# Designing a minibinder against a bacterial hydrolase

A lone tryptophan stands out among the leucines, methionine and basic residues of a largely helical site on bacterial L-2-amino-thiazoline-4-carboxylic acid hydrolase, the target of this 93-residue minibinder. All structures and outcomes here are computed predictions, with no laboratory measurement behind them.

Target sequence: MKLPSPPPTPVEERWKRLCQALAAERINLYFDLKKILGDEKGEEVFKKLYDEGIKRIRKNFPGGKLPVGELMRRELTSFPMLGFELTIDEVEEDGETTYYEHLTKCPFLDMARKMNTPEIPCDFLCNYDVELAIKDKRGRWEIISRMGDGAEECVFKIREWKE

Starting binder sequence: MSEDDKADTQEAIALIEYYGKLTKNPKDKKVIKKILDVLQDYADDDDGEITYEELRAKVMDLLDDMDSFEFIILTLAVIDHLKALMNGTAPFR

Modelled complex:
Amino acid sequence: MKLPSPPPTPVEERWKRLCQALAAERINLYFDLKKILGDEKGEEVFKKLYDEGIKRIRKNFPGGKLPVGELMRRELTSFPMLGFELTIDEVEEDGETTYYEHLTKCPFLDMARKMNTPEIPCDFLCNYDVELAIKDKRGRWEIISRMGDGAEECVFKIREWKE
Amino acid sequence: MSEDDKADTQEAIALIEYYGKLTKNPKDKKVIKKILDVLQDYADDDDGEITYEELRAKVMDLLDDMDSFEFIILTLAVIDHLKALMNGTAPFR
């Protein structure tokens, strides 16, 4: 005999819970690896897993990457699917097309705060994103500000890679 | 298919439809419609002739055509959660 179910949760709330669960899983993976393997080894393994995930995504791109402008346009629709809120400005600056990405809501930071984590996800997600993008010559990313540091917005400055 | 399994599948359909509506890419919109049709066929399969494994395989084949990785990740999570509920296990293991 099953207990009676409560009324269905609205679909928007179920979507938010799904996004929170996915964020929590990635955050927990980072901390679980450090707990099991120690801080240094756990961070090394987490970064390798992060890099392998990026490689799987890139397999579907012609030539293994997208032009930065195309990537920026995709992010405006794809990031909100995961619960981000962002805008992107395209400007001509120093003779180059430059993109400024402004995040006003980050589901990973929100979830890490709910979980009261000892490290902010900016240090092991966004920092790794930037580091790996430069290493792989996918673009020139700079972190201008992070909400995890107390800023009102995360701001990223992004330009196409130059040889 | 049991009444609970049908209700769970309808909830998955509603969830996928909700976040899928953010998609603006016409190619991806067509794939999403096909995925929703496959799930609806599964929900309507009163005789249980479609197995979960067959459902998952069809959805995976369709997801190969998607450009949105965020949609793929969310949809796989939804489909794999459906399996756990059908098996009577806790959703978090």
């Amino acid at each position: 005999m099953k207990l009676p179910s409560p009324p269905p949760t609205p679909v928007e709330e179920r979507w938010k819970r799904l996004c929170q669960a996915l964020a929590a899983e990635r955050i927990n993976l980072y901390f679980d690896l450090k707990k099991i393997l120690g801080d240094e080894k756990g961070e090394e393994v987490f970064k390798k897993l992060y890099d392998e995930g990026i490689k799987r995504i890139r397999k579907n791109f012609p030539g293994g990457k997208l032009p930065v402008g195309e990537l920026m346009r995709r992010e405006l629709t794809s990031f909100p699917m995961l619960g981000f809120e962002l805008t992107i400005d395209e400007v001509e600056e120093d003779g180059e097309t430059t993109y400024y990405e402004h995040l006003t809501k980050c589901p990973f930071l929100d979830m890490a705060r709910k979980m009261n984590t000892p490290e902010i996800p900016c240090d092991f997600l966004c920092n790794y994103d930037v580091e790996l993008a430069i290493k792989d010559k996918r673009g020139r990313w700079e972190i201008i500000s992070r909400m995890g540091d107390g800023a009102e917005e995360c701001v990223f400055k992004i330009r196409e890679w130059k040889e | 298919m049991s009444e609970d399994d049908k209700a769970d599948t309808q909830e998955a359909i509603a969830l996928i439809e909700y976040y899928g509506k953010l998609t603006k890419n016409p190619k991806d919109k067509k794939v999403i419609k096909k995925i929703l049709d496959v799930l609806q066929d599964y929900a309507d399969d009163d005789d249980g002739e479609i197995t979960y494994e067959e459902l998952r395989a069809k959805v995976m084949d369709l997801l190969d055509d998607m450009d949105s990785f965020e949609f793929i990740i969310l949809t796989l999570a939804v489909i794999d959660h459906l399996k756990a509920l059908m098996n009577g296990t806790a959703p978090f293991r």

Each trial mutates the current lead, the best binder so far, and is judged against it.

## Trial 1: L22N/F69Y

Binder L22, in helix 1, rests against target P80 and M81, and binder F69, in helix 4, against target I57. Does L22N/F69Y do anything to binding at all?

Prediction: Yes, it weakens it greatly. The complex cannot be modelled reliably. Polar asparagine may suit the nonpolar patch poorly, though either mutation could be responsible. Both are dropped.

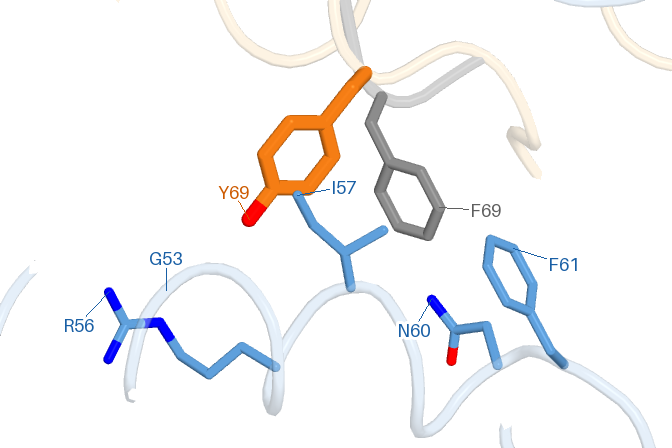
F69Y, overlaid on the earlier pose near target I57 and F61, with the old side chain gray, the new one orange and target residues blue. Each close-up shows one of several predicted models, with close polar atoms joined by dashes; some don't hold up in repeat predictions, and the text doesn't count them.

## Trial 2: L22M

Binder L22, beside target P80 and M81, now changes alone. Is L22M likely to make the binder stickier toward the target?

Prediction: Yes, likely stickier. Methionine keeps target M81 and trades P80 for W15. Its longer, flexible side chain probably bridges the two hydrophobic residues better. This variant becomes the current lead.

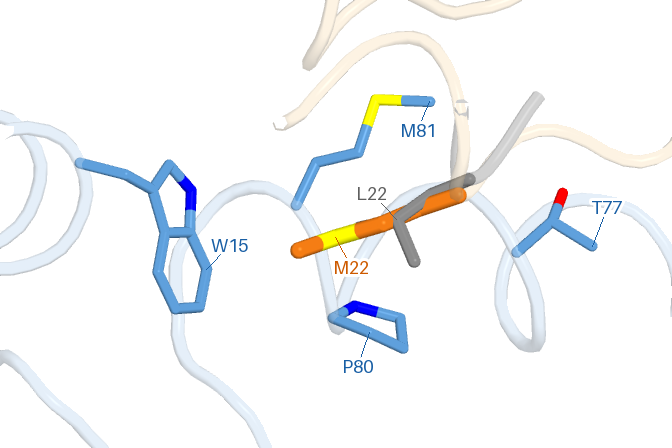
L22M with target W15, T77, P80 and M81.

## Trial 3: F69E/I72V

In binder helix 4, F69 touches target I57, while I72 has no consistent partner. Does F69E/I72V help, hurt or make no difference?

Prediction: It helps. Binder E69 still lies against target I57, and V72 makes no lasting contact, so the contacts do not explain the gain. Glutamate may suit the basic residues along that target helix. Both mutations carry forward.

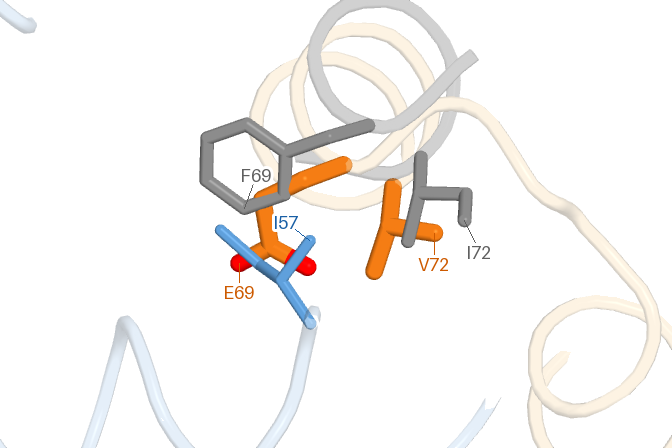
F69E/I72V with target I57.

## Trial 4: L63V/F71V

Binder L63, in helix 3, has no regular target contact, while F71, in helix 4, leans on target M81. Would L63V/F71V hurt how this binder sticks?

Prediction: Yes, it is expected to hurt. Yet binder V71 keeps target M81, binder D64 gains a salt bridge to target K59, and binder D64 and M66 gain backbone hydrogen bonds to target N60. Valine at 63 may unsettle the binder's own helix enough to outweigh these. The current lead stays.

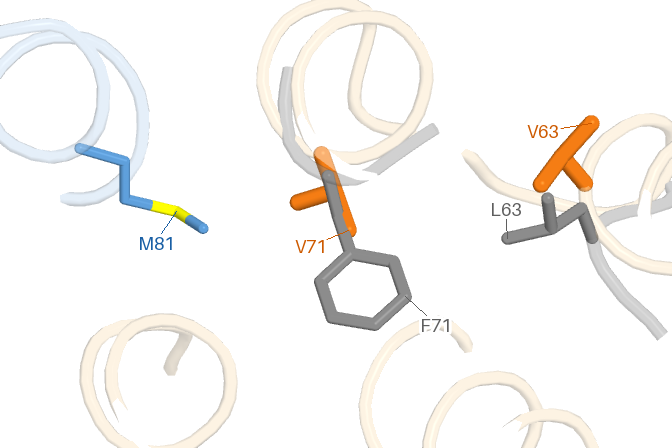
L63V/F71V with target M81.

## Trial 5: Y19L/F71V

Binder Y19, in helix 1, touches target W15 and M81, sharing the latter with binder F71. Is the Y19L/F71V variant a weaker or stronger partner for the target?

Prediction: Stronger, it appears. Binder L19 keeps target W15, and binder V71 keeps target M81. The bonds from binder D64 to target K59 and N60 reappear, and binder E11 swaps its backbone hydrogen bond to target R14 for a salt bridge. Binder L15 loses its packing against target V11, as does binder D67 against target R74.

Two smaller side chains may let the helices settle differently, though neither mutation is tested alone. Both join the current lead.

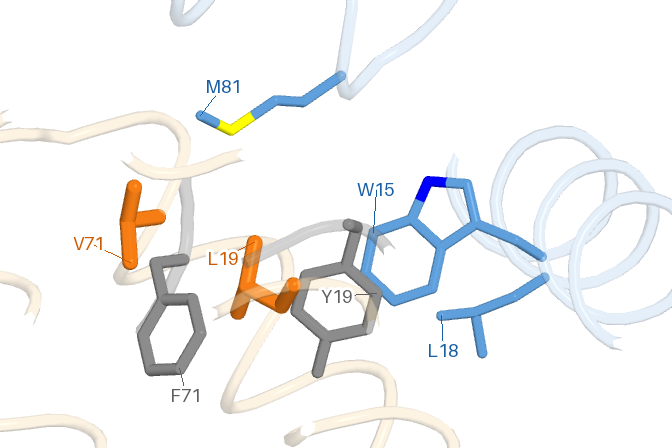
Y19L/F71V with target W15, L18 and M81.

## Trial 6: M22G

Binder M22 spans target W15 and M81. Does M22G affect binding at all?

Prediction: Yes, it weakens it sharply. Glycine only grazes target T77 and M81, the binder shifts, and its V71 loses target M81. Removing the side chain probably empties a hydrophobic gap and may loosen the helix. Methionine stays.

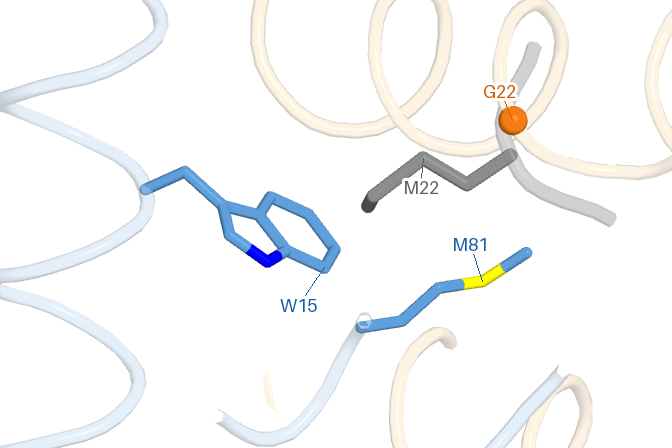
M22G with target W15 and M81.

## Trial 7: M22Y/E70K

Binder M22 touches target W15 and M81. Binder E70, in helix 4, hydrogen-bonds to target S78 and nestles against target S78, F79 and L82. Is M22Y/E70K likely to make the binder stickier?

Prediction: No, likely far less sticky. No dependable arrangement emerges. Tyrosine may be too bulky, or lysine may forfeit the hydrogen bond while bringing positive charge to an already basic site. Neither is kept.

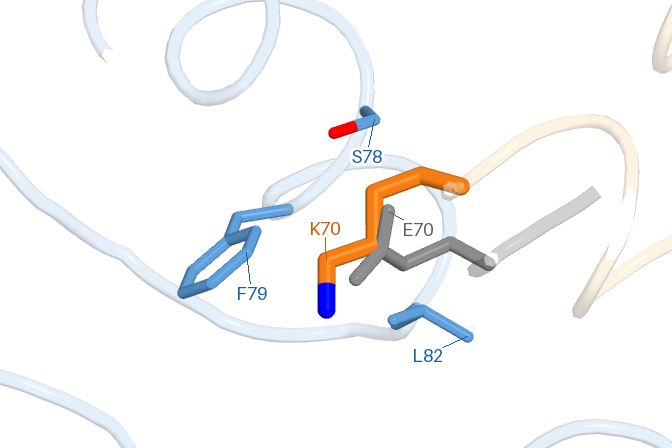
E70K with target S78, F79 and L82.

## Trial 8: F92Q

Binder F92, in the C-terminal loop, lies against target R17 and L18. How does F92Q rate: helpful, harmful or neutral?

Prediction: Harmful. Glutamine merely brushes target R17. The aromatic ring probably covers the leucine and the arginine's carbon stem better than a polar amide can. Phenylalanine remains.

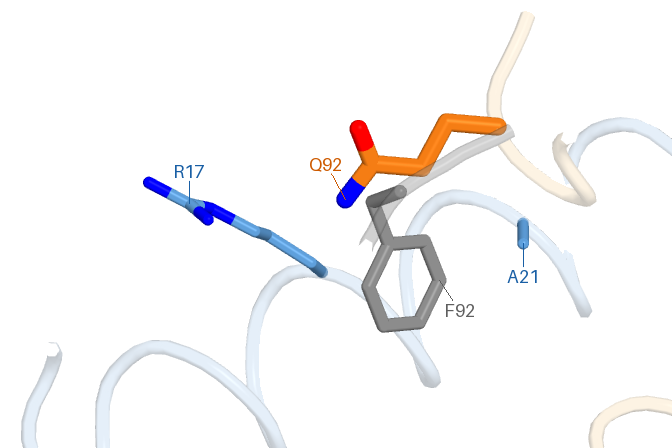
F92Q near target R17 and A21, with the old binder overlaid on the new pose.

## Trial 9: Y18K/M60D

Binder Y18, in helix 1, covers target V11, E12 and W15, while binder M60, in helix 3, skims target R56. Would Y18K/M60D hurt the binder's grip?

Prediction: Yes, it is expected to hurt badly. The binder's placement becomes uncertain. Losing the ring beside the tryptophan is a plausible cause, although aspartate could also destabilize helix 3. The pair is discarded.

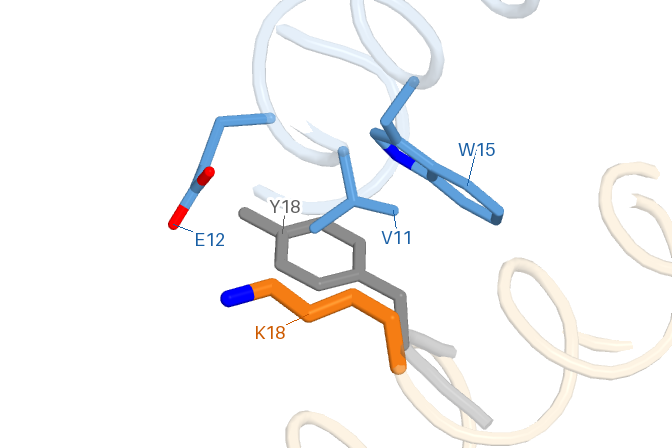
Y18K, overlaid on the earlier pose, with target V11, E12 and W15.

## Trial 10: N25D/V31I

Binder N25, in a loop, just reaches target R74, and binder V31, in helix 2, has no stable target contact. Is the N25D/V31I variant a weaker or stronger partner?

Prediction: Apparently neither. Neither new residue engages the target, which likely explains the tolerance. Binder D64 gains a backbone hydrogen bond to target K59, while binder D67 loses its salt bridge to target R74 and binder V72 its contact with target I57. The current lead is unchanged.

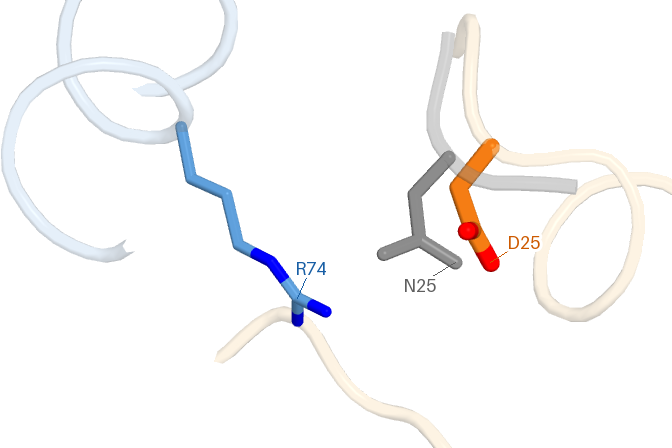
N25D with target R74.

## Trial 11: L19F/D67E

Binder L19 sits against target W15. Binder D67, in a loop, touches target F61 and forms a salt bridge with target R74. Does L19F/D67E do anything to binding?

Prediction: Yes, it weakens it greatly. Binder E67 preserves both interactions, but F19 only glances off target W15, L18 and M81. Among other rearrangements, binder E11 trades its packing and salt bridge with target R14 for a backbone hydrogen bond. A ring at 19 may fit less well than leucine, consistent with trial 5, though D67E could contribute. Both are dropped.

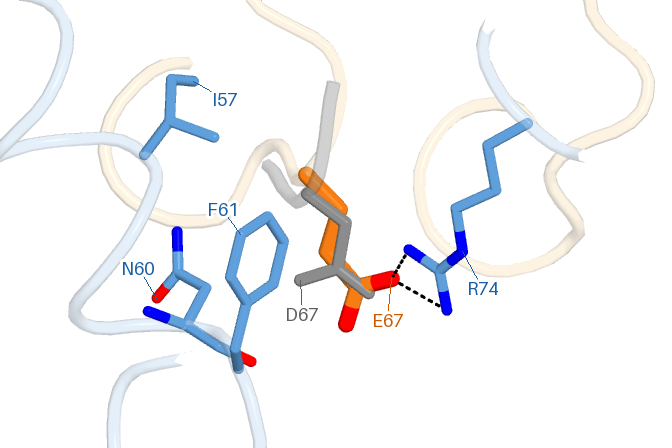
D67E with target I57, N60, F61 and R74.

## Trial 12: M66L/E69D

Binder M66, in the loop before helix 4, makes a backbone hydrogen bond to target N60, and binder E69 touches target I57. Is M66L/E69D likely to make the binder stickier?

Prediction: No, likely much less sticky. Binder L66 loses the bond and hardly reaches target N60, while binder D69 keeps target I57. Leucine may reshape the loop, or aspartate, a poorer helix former than glutamate, may disturb helix 4. Neither carries forward.

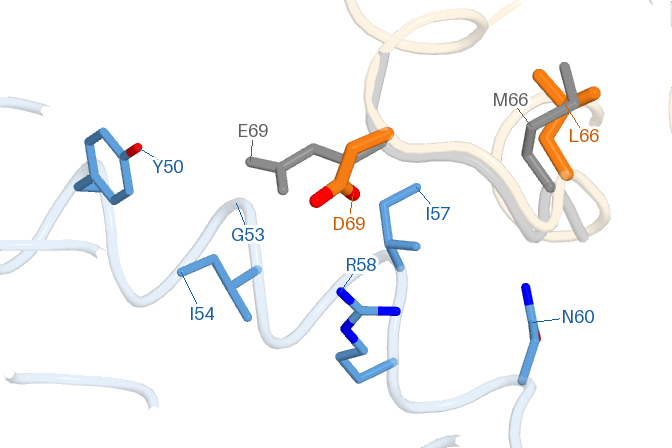
M66L/E69D with target residues including I54, I57 and N60.

## Trial 13: N25M/M66E

Binder N25 lightly touches target R74, and binder M66 has its backbone hydrogen bond to target N60. Is N25M/M66E helpful, harmful or neutral?

Prediction: Neutral. Binder M25 finds no steady partner, E66 keeps the bond, and V71 loses target M81. Backbone placement may matter more than side-chain identity at position 66. The current lead stays.

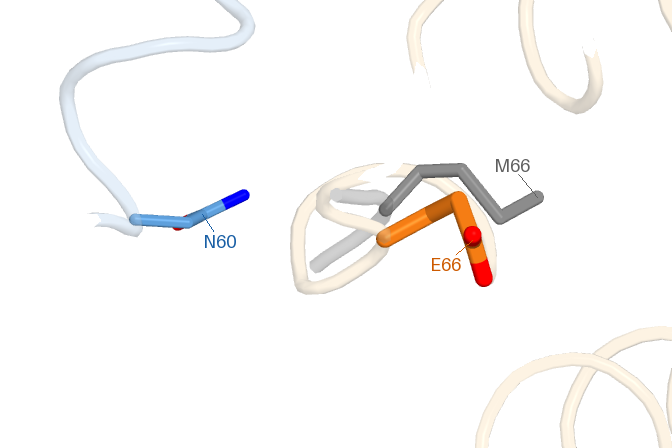
M66E with target N60.

## Trial 14: Y18K/H81N

Binder Y18 contacts target V11, E12 and W15, and binder H81, in helix 4, rests on target L18. Would Y18K/H81N hurt how the binder sticks?

Prediction: Yes, it should hurt severely. No trustworthy complex results. A second collapse with Y18K suggests that the tyrosine matters, but H81N also removes a ring from the interface. Both are rejected.

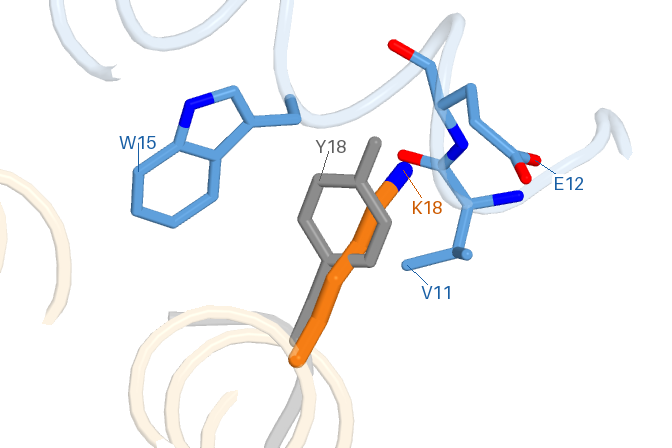
Y18K beside target V11, E12 and W15, superimposed on the earlier pose.

## Trial 15: E11P/S68D

Binder E11, in helix 1, lies along target R14 and pairs with its charge. Binder S68, in a loop, grazes target I57 and S78. Is the E11P/S68D variant a weaker or stronger partner?

Prediction: Far weaker, it appears. The binder cannot be placed with confidence. Proline cannot form the salt bridge and probably distorts the helix, though S68D may share responsibility. Neither is kept.

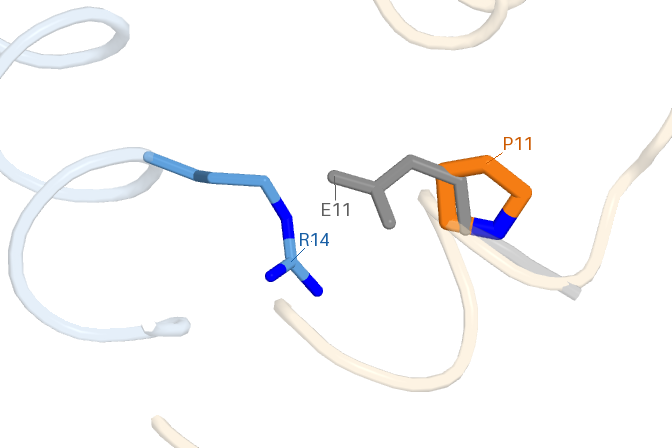
E11P, overlaid on the earlier pose, with target R14.

## What the target wants

The best design, from trial 5, carries Y19L/L22M/F69E/F71V/I72V. It is predicted to bind far better than the start, with a confidently modelled interface.

Final binder sequence: MSEDDKADTQEAIALIEYLGKMTKNPKDKKVIKKILDVLQDYADDDDGEITYEELRAKVMDLLDDMDSEEVVILTLAVIDHLKALMNGTAPFR

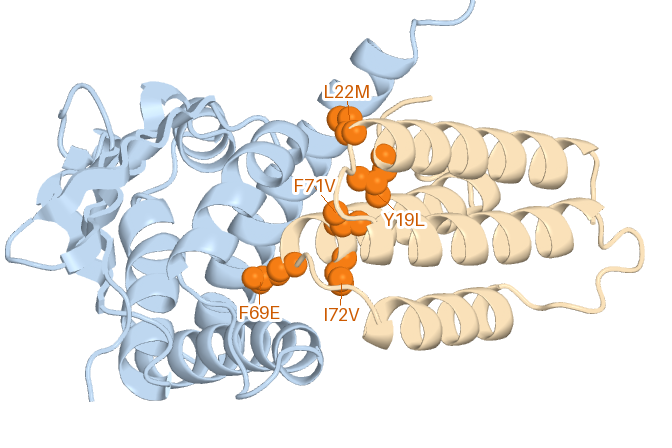
The final complex, with the target pale blue, the binder pale orange and side chains that differ from the start as orange spheres.

The predictions favor hydrophobic cover for target W15 from binder L15, Y18, L19, M22 and L74. Single mutations give the clearest evidence: flexible methionine is preferred at binder position 22, reaching target M81 too, and phenylalanine over glutamine at 92, against target R17 and L18.

Around that core, the favored design uses acidic side chains. Binder E11, D64 and D67 pair with target R14, K59 and R74 respectively, binder E70 hydrogen-bonds to target S78, and binder E69 lies against target I57. None is tested alone, and extra polar contacts do not guarantee a gain.

The predictions argue against glycine at binder position 22. Less certainly, because the mutations come in pairs, they disfavor asparagine or tyrosine there, lysine at 18 or 70, an aromatic ring at 19, proline at 11, and the seemingly conservative M66L/E69D.